# Reviewing a minibinder against succinate dehydrogenase

The binder covers a largely helical surface on its target, a sequence from succinate dehydrogenase. Valine, leucine, alanine and methionine make much of this surface nonpolar, with a few acidic and basic side chains among them. The binder is a 69-residue miniprotein that meets it with three helices.

Target sequence: MRALALLGVVGMALAGCMQDIGAQGDVLARTAAKGVVNNVVAAKLPGVDATPVTDCIIDNASGAEILTIAEAAVVGVDDATSELIVDILARPETARCAASGMLGVSL

Starting binder: SEENKQKAKDFKAFLEFVFEISPKKAIEIAKEMLEVAKENEGGPNAELAKYMSKALEETIKEGEAKLAA

Predicted complex (target, then binder):
């Protein structure tokens, strides 16, 4: 009876894993992209906590934009990566988010 | 205080970096951030908001002058 219950659990886990692969990829990609953006931003804000600006950029980026930025963690940051980061920041909601974070105001 | 002046100075350097990447977008970004800073000049971090407003106004003025040249 114990062996049959273990086999049933394993079978359900396999079906669940196929749906969760995309979500785990998104977390990994967002973590890598956050590192890239933080490195770019923190170099220009050495006396200031750059985390609010980085977080706002990542939170307002599309999934495709996140993947593009995350690739820079492997291949290196180039002009296209920097332009994409600025494109995201130029969105009114992102710029306001970053300014509020720098002032210590929660959104 | 001197800490808030340094924060605003560092923030201005960041805006100059953004301007170097895309001058037109940097002005747009600075204008949006200026609205937030102005709204907060009467709030809990008013001193920093005033320094940031000055830095943002300078960035917009300088950026528009550079684009006009």
């Amino acid at each position: 009876m114990r062996a049959l219950a273990l086999l049933g659990v394993v079978g359900m886990a396999l079906a669940g894993c196929m749906q969760d692969i995309g979500a785990q990829g998104d977390v990994l990609a967002r973590t890598a992209a956050k590192g890239v953006v933080n490195n770019v931003v923190a170099a220009k804000l050495p006396g200031v906590d750059a985390t609010p600006v980085t977080d706002c950029i990542i939170d307002n980026a599309s999934g495709a934009e996140i993947l593009t930025i995350a690739e820079a963690a492997v291949v290196g940051v180039d002009d296209a990566t920097s332009e994409l980061i600025v494109d995201i920041l130029a969105r009114p909601e992102t710029a306001r988010c970053a300014a509020s974070g720098m002032l210590g105001v929660s959104l | 205080s001197e800490e808030n002046k340094q924060k605003a100075k560092d923030f201005k350097a960041f805006l100059e970096f953004v301007f170097e990447i895309s001058p037109k977008k940097a002005i747009e970004i600075a204008k949006e951030m200026l609205e937030v800073a102005k709204e907060n000049e009467g709030g809990p971090n008013a001193e920093l908001a005033k320094y940031m407003s000055k830095a943002l106004e300078e960035t917009i003025k300088e950026g528009e002058a550079k684009l006009a040249a």

Every structure and binding outcome here is computed, and none comes from an experiment. Each candidate is built on the running best, initially the starting binder, and its edits carry forward only if it is predicted to bind better.

## 1. Ile29→Trp

Ile29, in the binder's second helix, rests on target Leu89 and Ala90. All told, the Ile29→Trp variant is predicted to bind more weakly. Tryptophan keeps Leu89 but trades Ala90 for target Ala95, while binder Phe14 loses its own contact with Leu89. The large ring probably crowds a space shared by two binder helices.

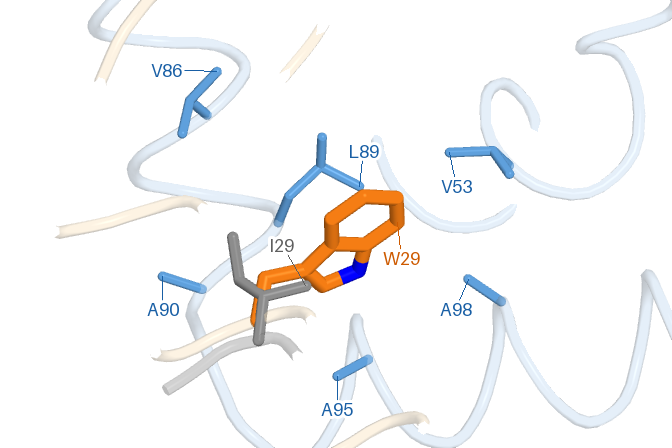
Ile29→Trp near target Leu89, Ala90 and Ala95, with the old side chain gray, the new one orange and target residues blue. In every panel, a dashed line is a polar contact in that particular model; the text counts only contacts that most of the models share.

## 2. Ser22→Lys

Binder Ser22, in the loop after the first helix, only grazes target Val86. Ser22→Lys has essentially no effect on predicted binding. The lysine lies against target Glu83, Val86 and Asp87 and forms a salt bridge with the aspartate. Binder Lys25 meanwhile stops packing against Val86 and Asp87, so one lysine may simply be taking over from another.

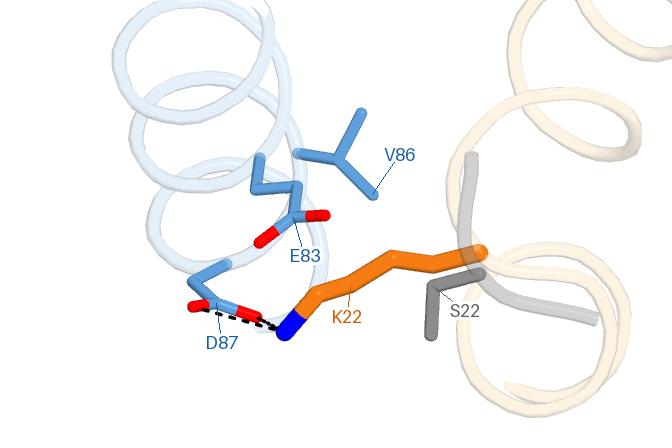
Ser22→Lys beside target Glu83, Val86 and Asp87.

## 3. Phe17→Leu

Phe17, in the binder's first helix, contacts target Val40 and Lys44. Phe17→Leu appears inconsequential for modelled binding. Leucine retains Lys44 and meets target Leu45 in place of Val40, suggesting that a smaller nonpolar side chain serves this patch about as well as a ring.

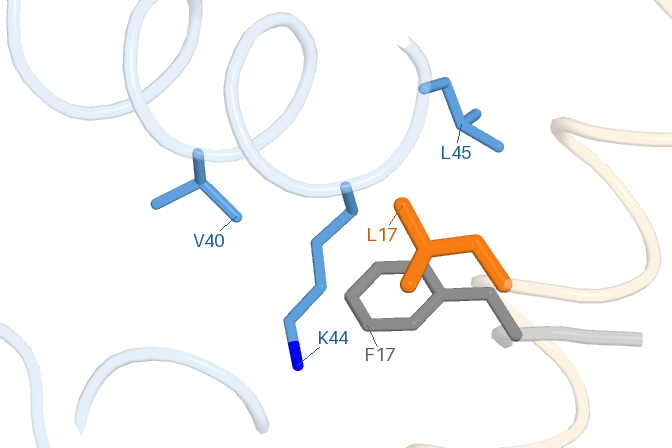
Phe17→Leu with target Val40, Lys44 and Leu45.

## 4. Asn45→Gly

Binder Asn45, in the loop before the third helix, hydrogen-bonds to the backbone of target Leu103. The Asn45→Gly variant is predicted to bind about as well as the running best. Glycine gives up that bond and scarcely reaches Leu103, which binder Ala49 now contacts. The bond may be worth little, as is common where water can supply an alternative.

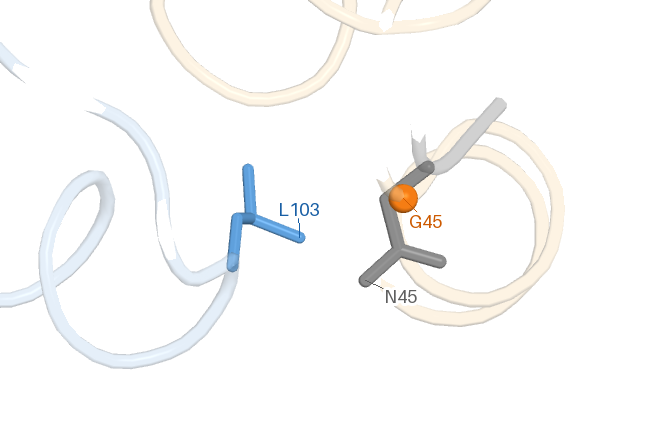
Asn45→Gly next to target Leu103.

## 5. Ile21→Leu and Val36→Gly

Binder Ile21, in the first helix, touches target Ser82, Glu83 and Val86; binder Val36, in the second, touches target Arg96 and Ala99. Together the edits greatly weaken predicted binding. The binder shifts on the target, with Leu21 retaining only Val86 and Gly36 losing the valine's partners. Lost packing and a more flexible helix are plausible causes, though the edits cannot be judged separately.

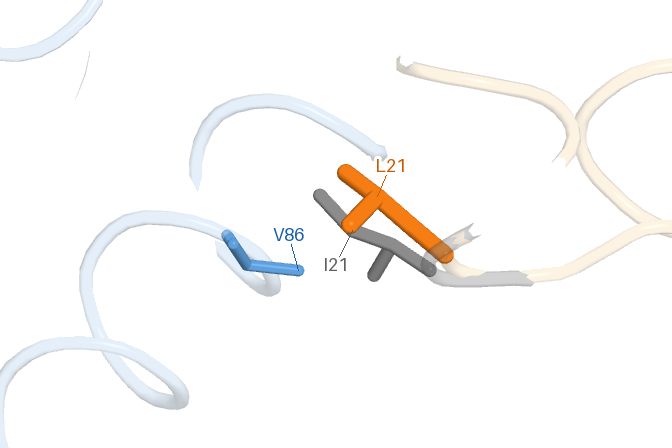
Ile21→Leu near target Val86, with the old binder overlaid on the new pose.

## 6. Phe17→Gln and Asn45→Tyr

These edits replace binder Phe17, which meets target Val40 and Lys44, and binder Asn45, which bonds to the backbone of target Leu103. The pair appears detrimental to computed binding. Gln17 keeps only Lys44, while Tyr45 exchanges the hydrogen bond for contact with target Gly104 and Val105. Since glycine shows that bond to be dispensable, reduced nonpolar contact at 17 or added bulk at 45 is a likelier cause.

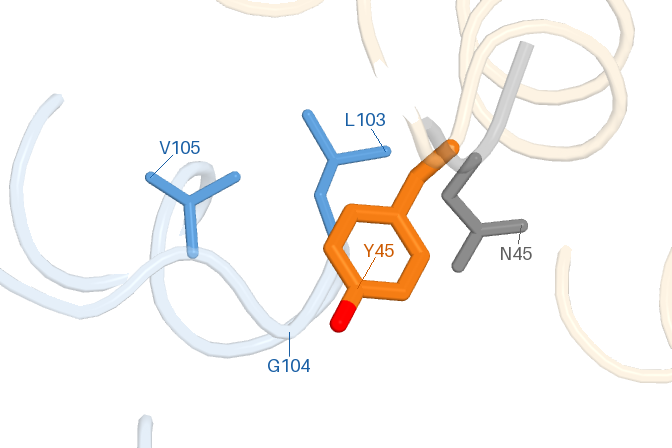
Asn45→Tyr alongside target Leu103, Gly104 and Val105.

## 7. Leu48→Phe and Ala49→Met

In the binder's third helix, Leu48 presses against target Leu103 and Ala49 just brushes it. All told, this candidate is expected to bind more weakly. Both new side chains contact Leu103, but binder Asn40 loses its packing there and binder Asn45 its hydrogen bond. The added bulk may displace neighbours already fitted around that leucine.

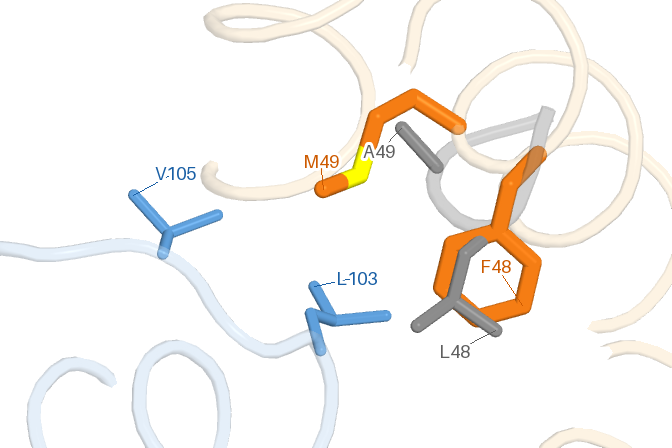
Leu48→Phe and Ala49→Met near target Leu103 and Val105, with the old binder overlaid on the new pose.

## 8. Ile29→Leu and Asn45→Asp

Binder Ile29 sits on target Leu89 and Ala90, and binder Asn45 bonds to the backbone of target Leu103. The edits leave predicted binding about the same. Leu29 keeps the isoleucine's partners and adds target Ala95, whereas Asp45 loses the hydrogen bond. A similarly sized aliphatic residue seems acceptable at 29. The starting binder remains the running best.

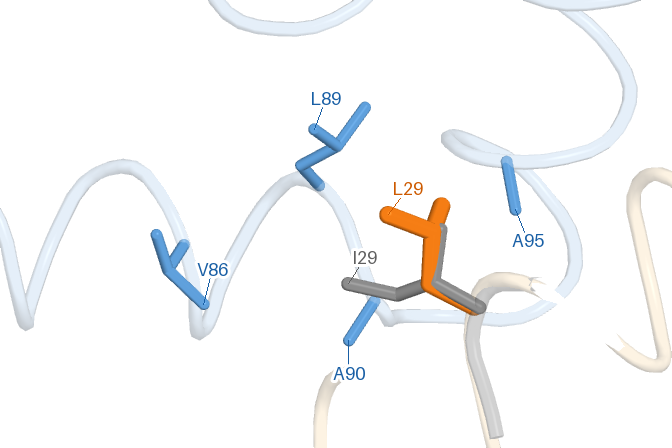
Ile29→Leu among target Val86, Leu89, Ala90 and Ala95.

## 9. Phe11→Met and Ser22→Lys

Phe11, in the binder's first helix, lies against target Met102, while binder Ser22 skims target Val86. The pair appears beneficial to predicted binding, and both edits enter the running best.

Met11 still contacts Met102, and Lys22 takes over the salt bridge to target Asp87 from binder Lys25. Because Ser22→Lys alone changes little, the gain points to Met11, by itself or together with the lysine. Its flexible side chain may fit Met102 better than a rigid ring.

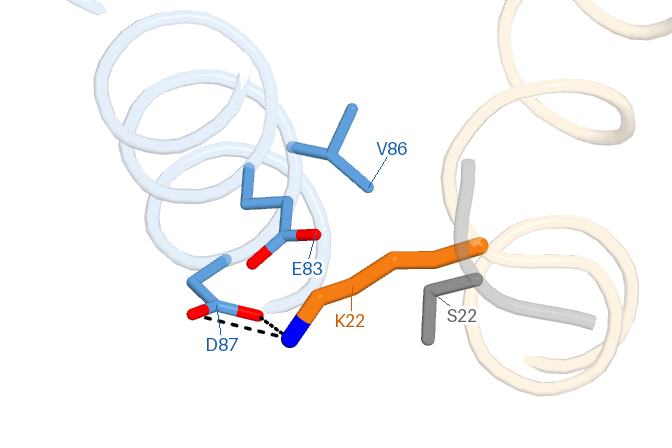
Ser22→Lys with target Glu83, Val86 and Asp87.

## 10. Ile29→Thr and Glu39→Pro

Along the binder's second helix, Ile29 contacts target Leu89 and Ala90, and Glu39 forms a salt bridge with target Arg96. This variant is modelled as binding more weakly. Thr29 holds only Leu89, and Pro39 has no stable target contact. Reduced packing, the missing charge pair and proline's tendency to disrupt helices could each contribute.

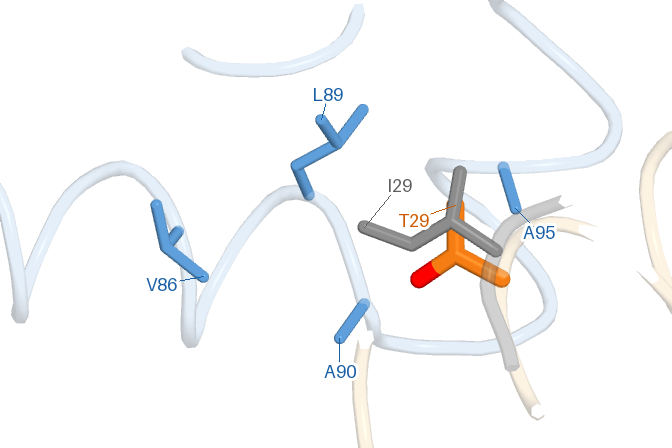
Ile29→Thr near target Val86, Leu89, Ala90 and Ala95.

## 11. Val36→His and Met52→Val

Binder Val36 touches target Arg96 and Ala99, while Met52, in the binder's third helix, spans target Ala99, Met102 and Leu103. The edits weaken computed binding. His36 retains only Arg96 and Val52 only Leu103. Histidine may be too bulky or polar for its place, or valine too short to replace methionine.

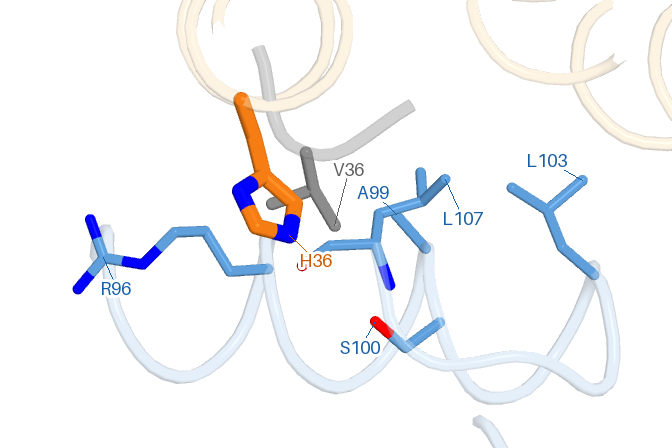
Val36→His with target Arg96, Ala99, Ser100 and Leu103.

## 12. Ile21→Leu and Val36→Gln

Binder Ile21 covers target Ser82, Glu83 and Val86, and binder Val36 meets target Arg96 and Ala99. The combination appears detrimental to predicted binding. Leu21 reaches only Ser82; Gln36 keeps Ala99, loses Arg96 and hydrogen-bonds to target Ser100. The new bond apparently fails to offset the packing lost across the two sites.

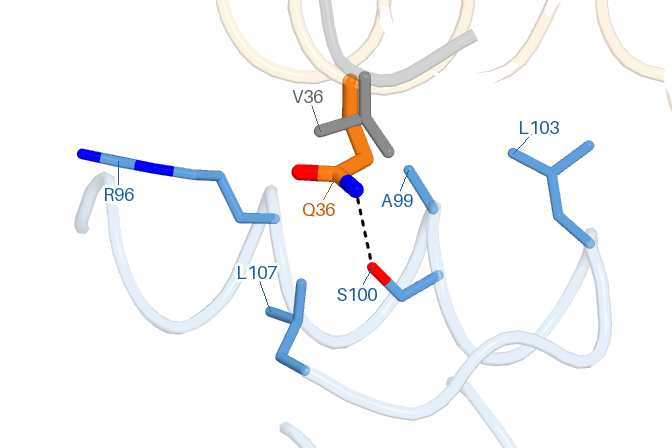
Val36→Gln beside target Arg96, Ala99 and Ser100.

## 13. Val18→Tyr and Met33→Ile

Binder Val18, in the first helix, contacts target Val86; binder Met33, in the second, contacts target Ala95 and Ala99. All told, this candidate is predicted to bind far more weakly. Tyr18 reaches Ala95 and hydrogen-bonds to the backbone of target Ala90, while Ile33 keeps only Ala99. The binder moves, losing first-helix contacts with target Val40, Val41 and Ser82. The new shapes probably cannot both fit the original arrangement.

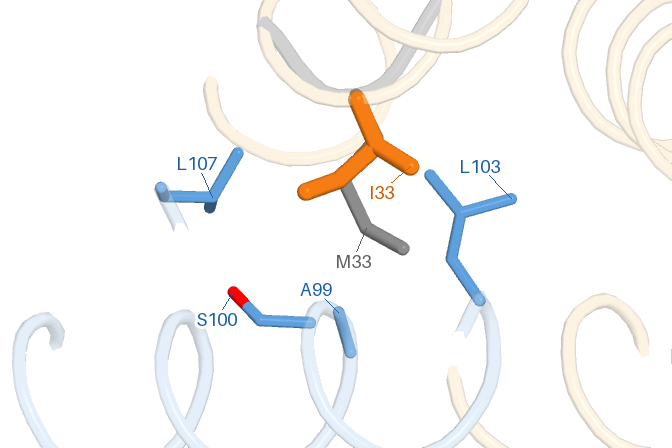
Met33→Ile near target Ala99, Ser100 and Leu103, with the old binder overlaid on the new pose.

## 14. Leu48→Tyr

Binder Leu48 rests against target Leu103. Leu48→Tyr weakens modelled binding. Tyrosine touches the same residue, so the contacts offer no explanation. Taken with the candidate carrying Phe48, the result suggests that an aromatic ring fits here less well than leucine.

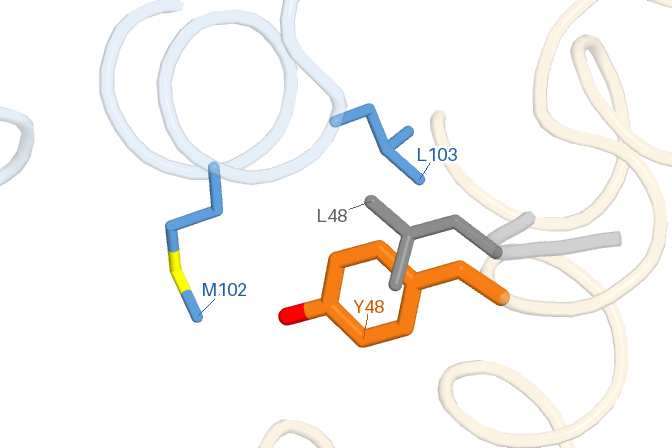
Leu48→Tyr next to target Met102 and Leu103.

## 15. Asn45→Lys

Binder Asn45 still hydrogen-bonds to the backbone of target Leu103. Asn45→Lys appears beneficial to computed binding and joins the running best. Lysine gives up the bond and lies against target Val105, probably using its long hydrocarbon stem. Tyr45 also reaches Val105, in a paired candidate that fares worse, so that contact alone may not guarantee a gain.

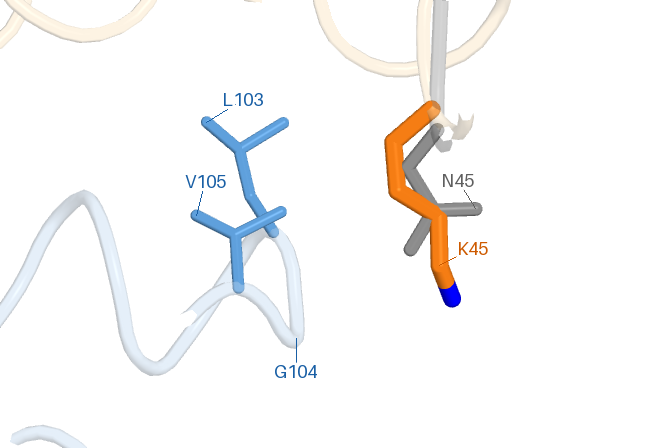
Asn45→Lys alongside target Leu103, Gly104 and Val105.

## 16. Phe17→Leu and Ala37→Gly

Binder Phe17 now touches target Val40, Lys44 and Leu45, while Ala37, in the binder's second helix, hardly reaches target Leu103. This variant is predicted to bind more strongly and becomes the running best.

Leu17 keeps Lys44 and Leu45, and Gly37 stays at the fringe of Leu103. Binder Phe14 gains target Ala50, and binder Lys25 regains target Val86. Smaller side chains may let the helices settle more closely. Phe17→Leu alone is neutral, but in the starting binder, so the gain cannot safely be assigned to Gly37.

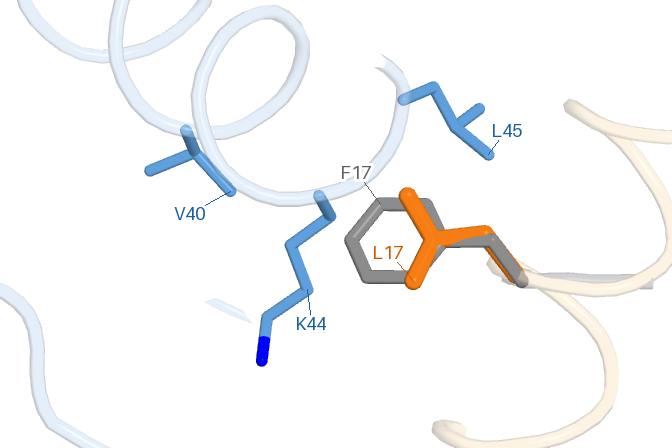
Phe17→Leu beside target Val40, Lys44 and Leu45.

## 17. Ile29→Phe and Ala49→Glu

Binder Ile29 contacts target Leu89 and Ala90, and binder Ala49 grazes target Leu103. The edits sharply weaken predicted binding. Phe29 keeps Leu89 but leaves Ala90 for target Ala95 and Ala98. Glu49 presses on Leu103, and binder Lys45 loses target Val105. Crowding at 29, as suspected for tryptophan, and a charge against a nonpolar side chain could both be costly.

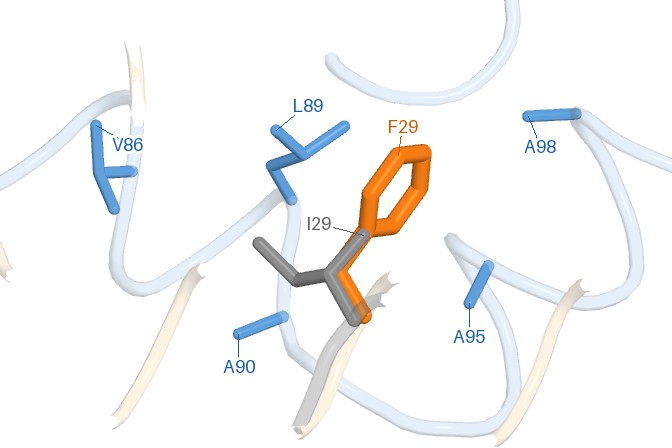
Ile29→Phe among target Leu89, Ala90, Ala95 and Ala98.

## 18. Ile27→Val and Glu28→Ala

Neither Ile27 nor Glu28, in the binder's second helix, makes lasting contact with the target. The edits appear inconsequential for modelled binding and are not kept. Their replacements also stay clear of the target, which probably explains the indifference.

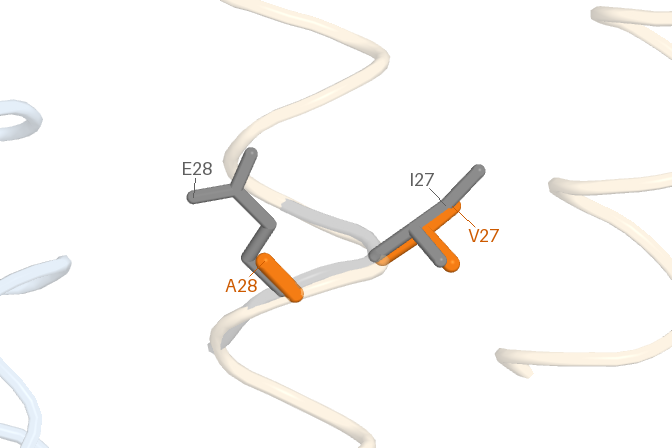
Ile27→Val and Glu28→Ala, with no target residue near enough to draw.

## 19. Asp10→Val

Asp10, in the binder's first helix, touches Val48 in a target loop. All told, the Asp10→Val variant is expected to bind more weakly and is not kept. Valine preserves that contact, while binder Phe14 loses target Ala50 and binder Met33 gains target Met102. These exchanges do not clearly explain the result.

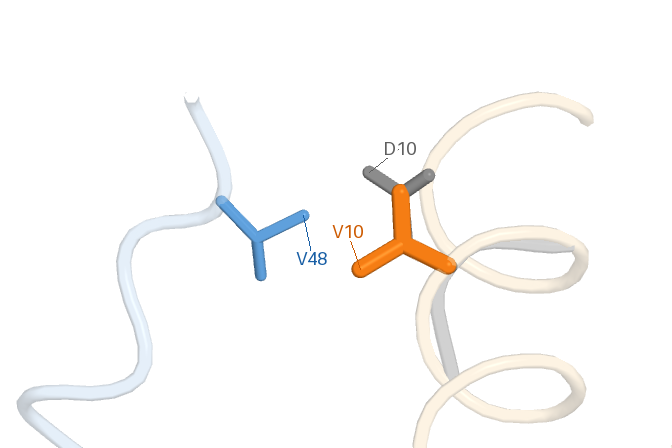
Asp10→Val next to target Val48.

## The resulting design

The overall best is candidate 16, carrying Phe11→Met, Phe17→Leu, Ser22→Lys, Ala37→Gly and Asn45→Lys. It is predicted to bind far better than the starting binder, and its interface is modelled with confidence.

Final binder: SEENKQKAKDMKAFLELVFEIKPKKAIEIAKEMLEVGKENEGGPKAELAKYMSKALEETIKEGEAKLAA

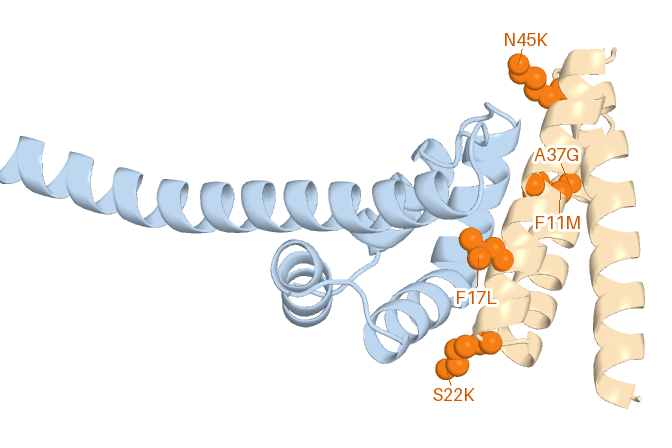
The final complex, with the target pale blue, the binder pale orange and side chains that differ from the start as orange spheres.

## What this target wants from a binder

The predictions favor nonpolar side chains of moderate size. On the binder's first helix, Met11 meets target Met102, Leu17 meets target Lys44 and Leu45, and Val18 and Ile21 share target Val86. Binder Phe14 spans target Val41, Ala50, Val53 and Leu89, although no edit tests it. On the second helix, isoleucine or leucine at 29 suits target Leu89 and Ala90, while Met33 and Val36 cover target Ala99, with Gly37 alongside. On the third, Leu48 and Met52 hold target Leu103. In the binder's loop, lysine is the favored residue at 45, where it reaches target Val105.

Complementary charges accompany this packing: binder Lys22 pairs with target Asp87, and binder Glu32, Glu35 and Glu39 with target Arg96. No candidate establishes the worth of an individual salt bridge.

Single edits argue against tryptophan at binder position 29, tyrosine at 48 and valine at 10. Paired edits add less certain warnings against rings at 18, 29 and 48, larger residues at 49, glutamine at 17, threonine at 29, proline at 39, and the replacements tried for Ile21, Met33, Val36 and Met52. Overall, the predictions favor preserving the close nonpolar fit over adding bulk or an isolated hydrogen bond.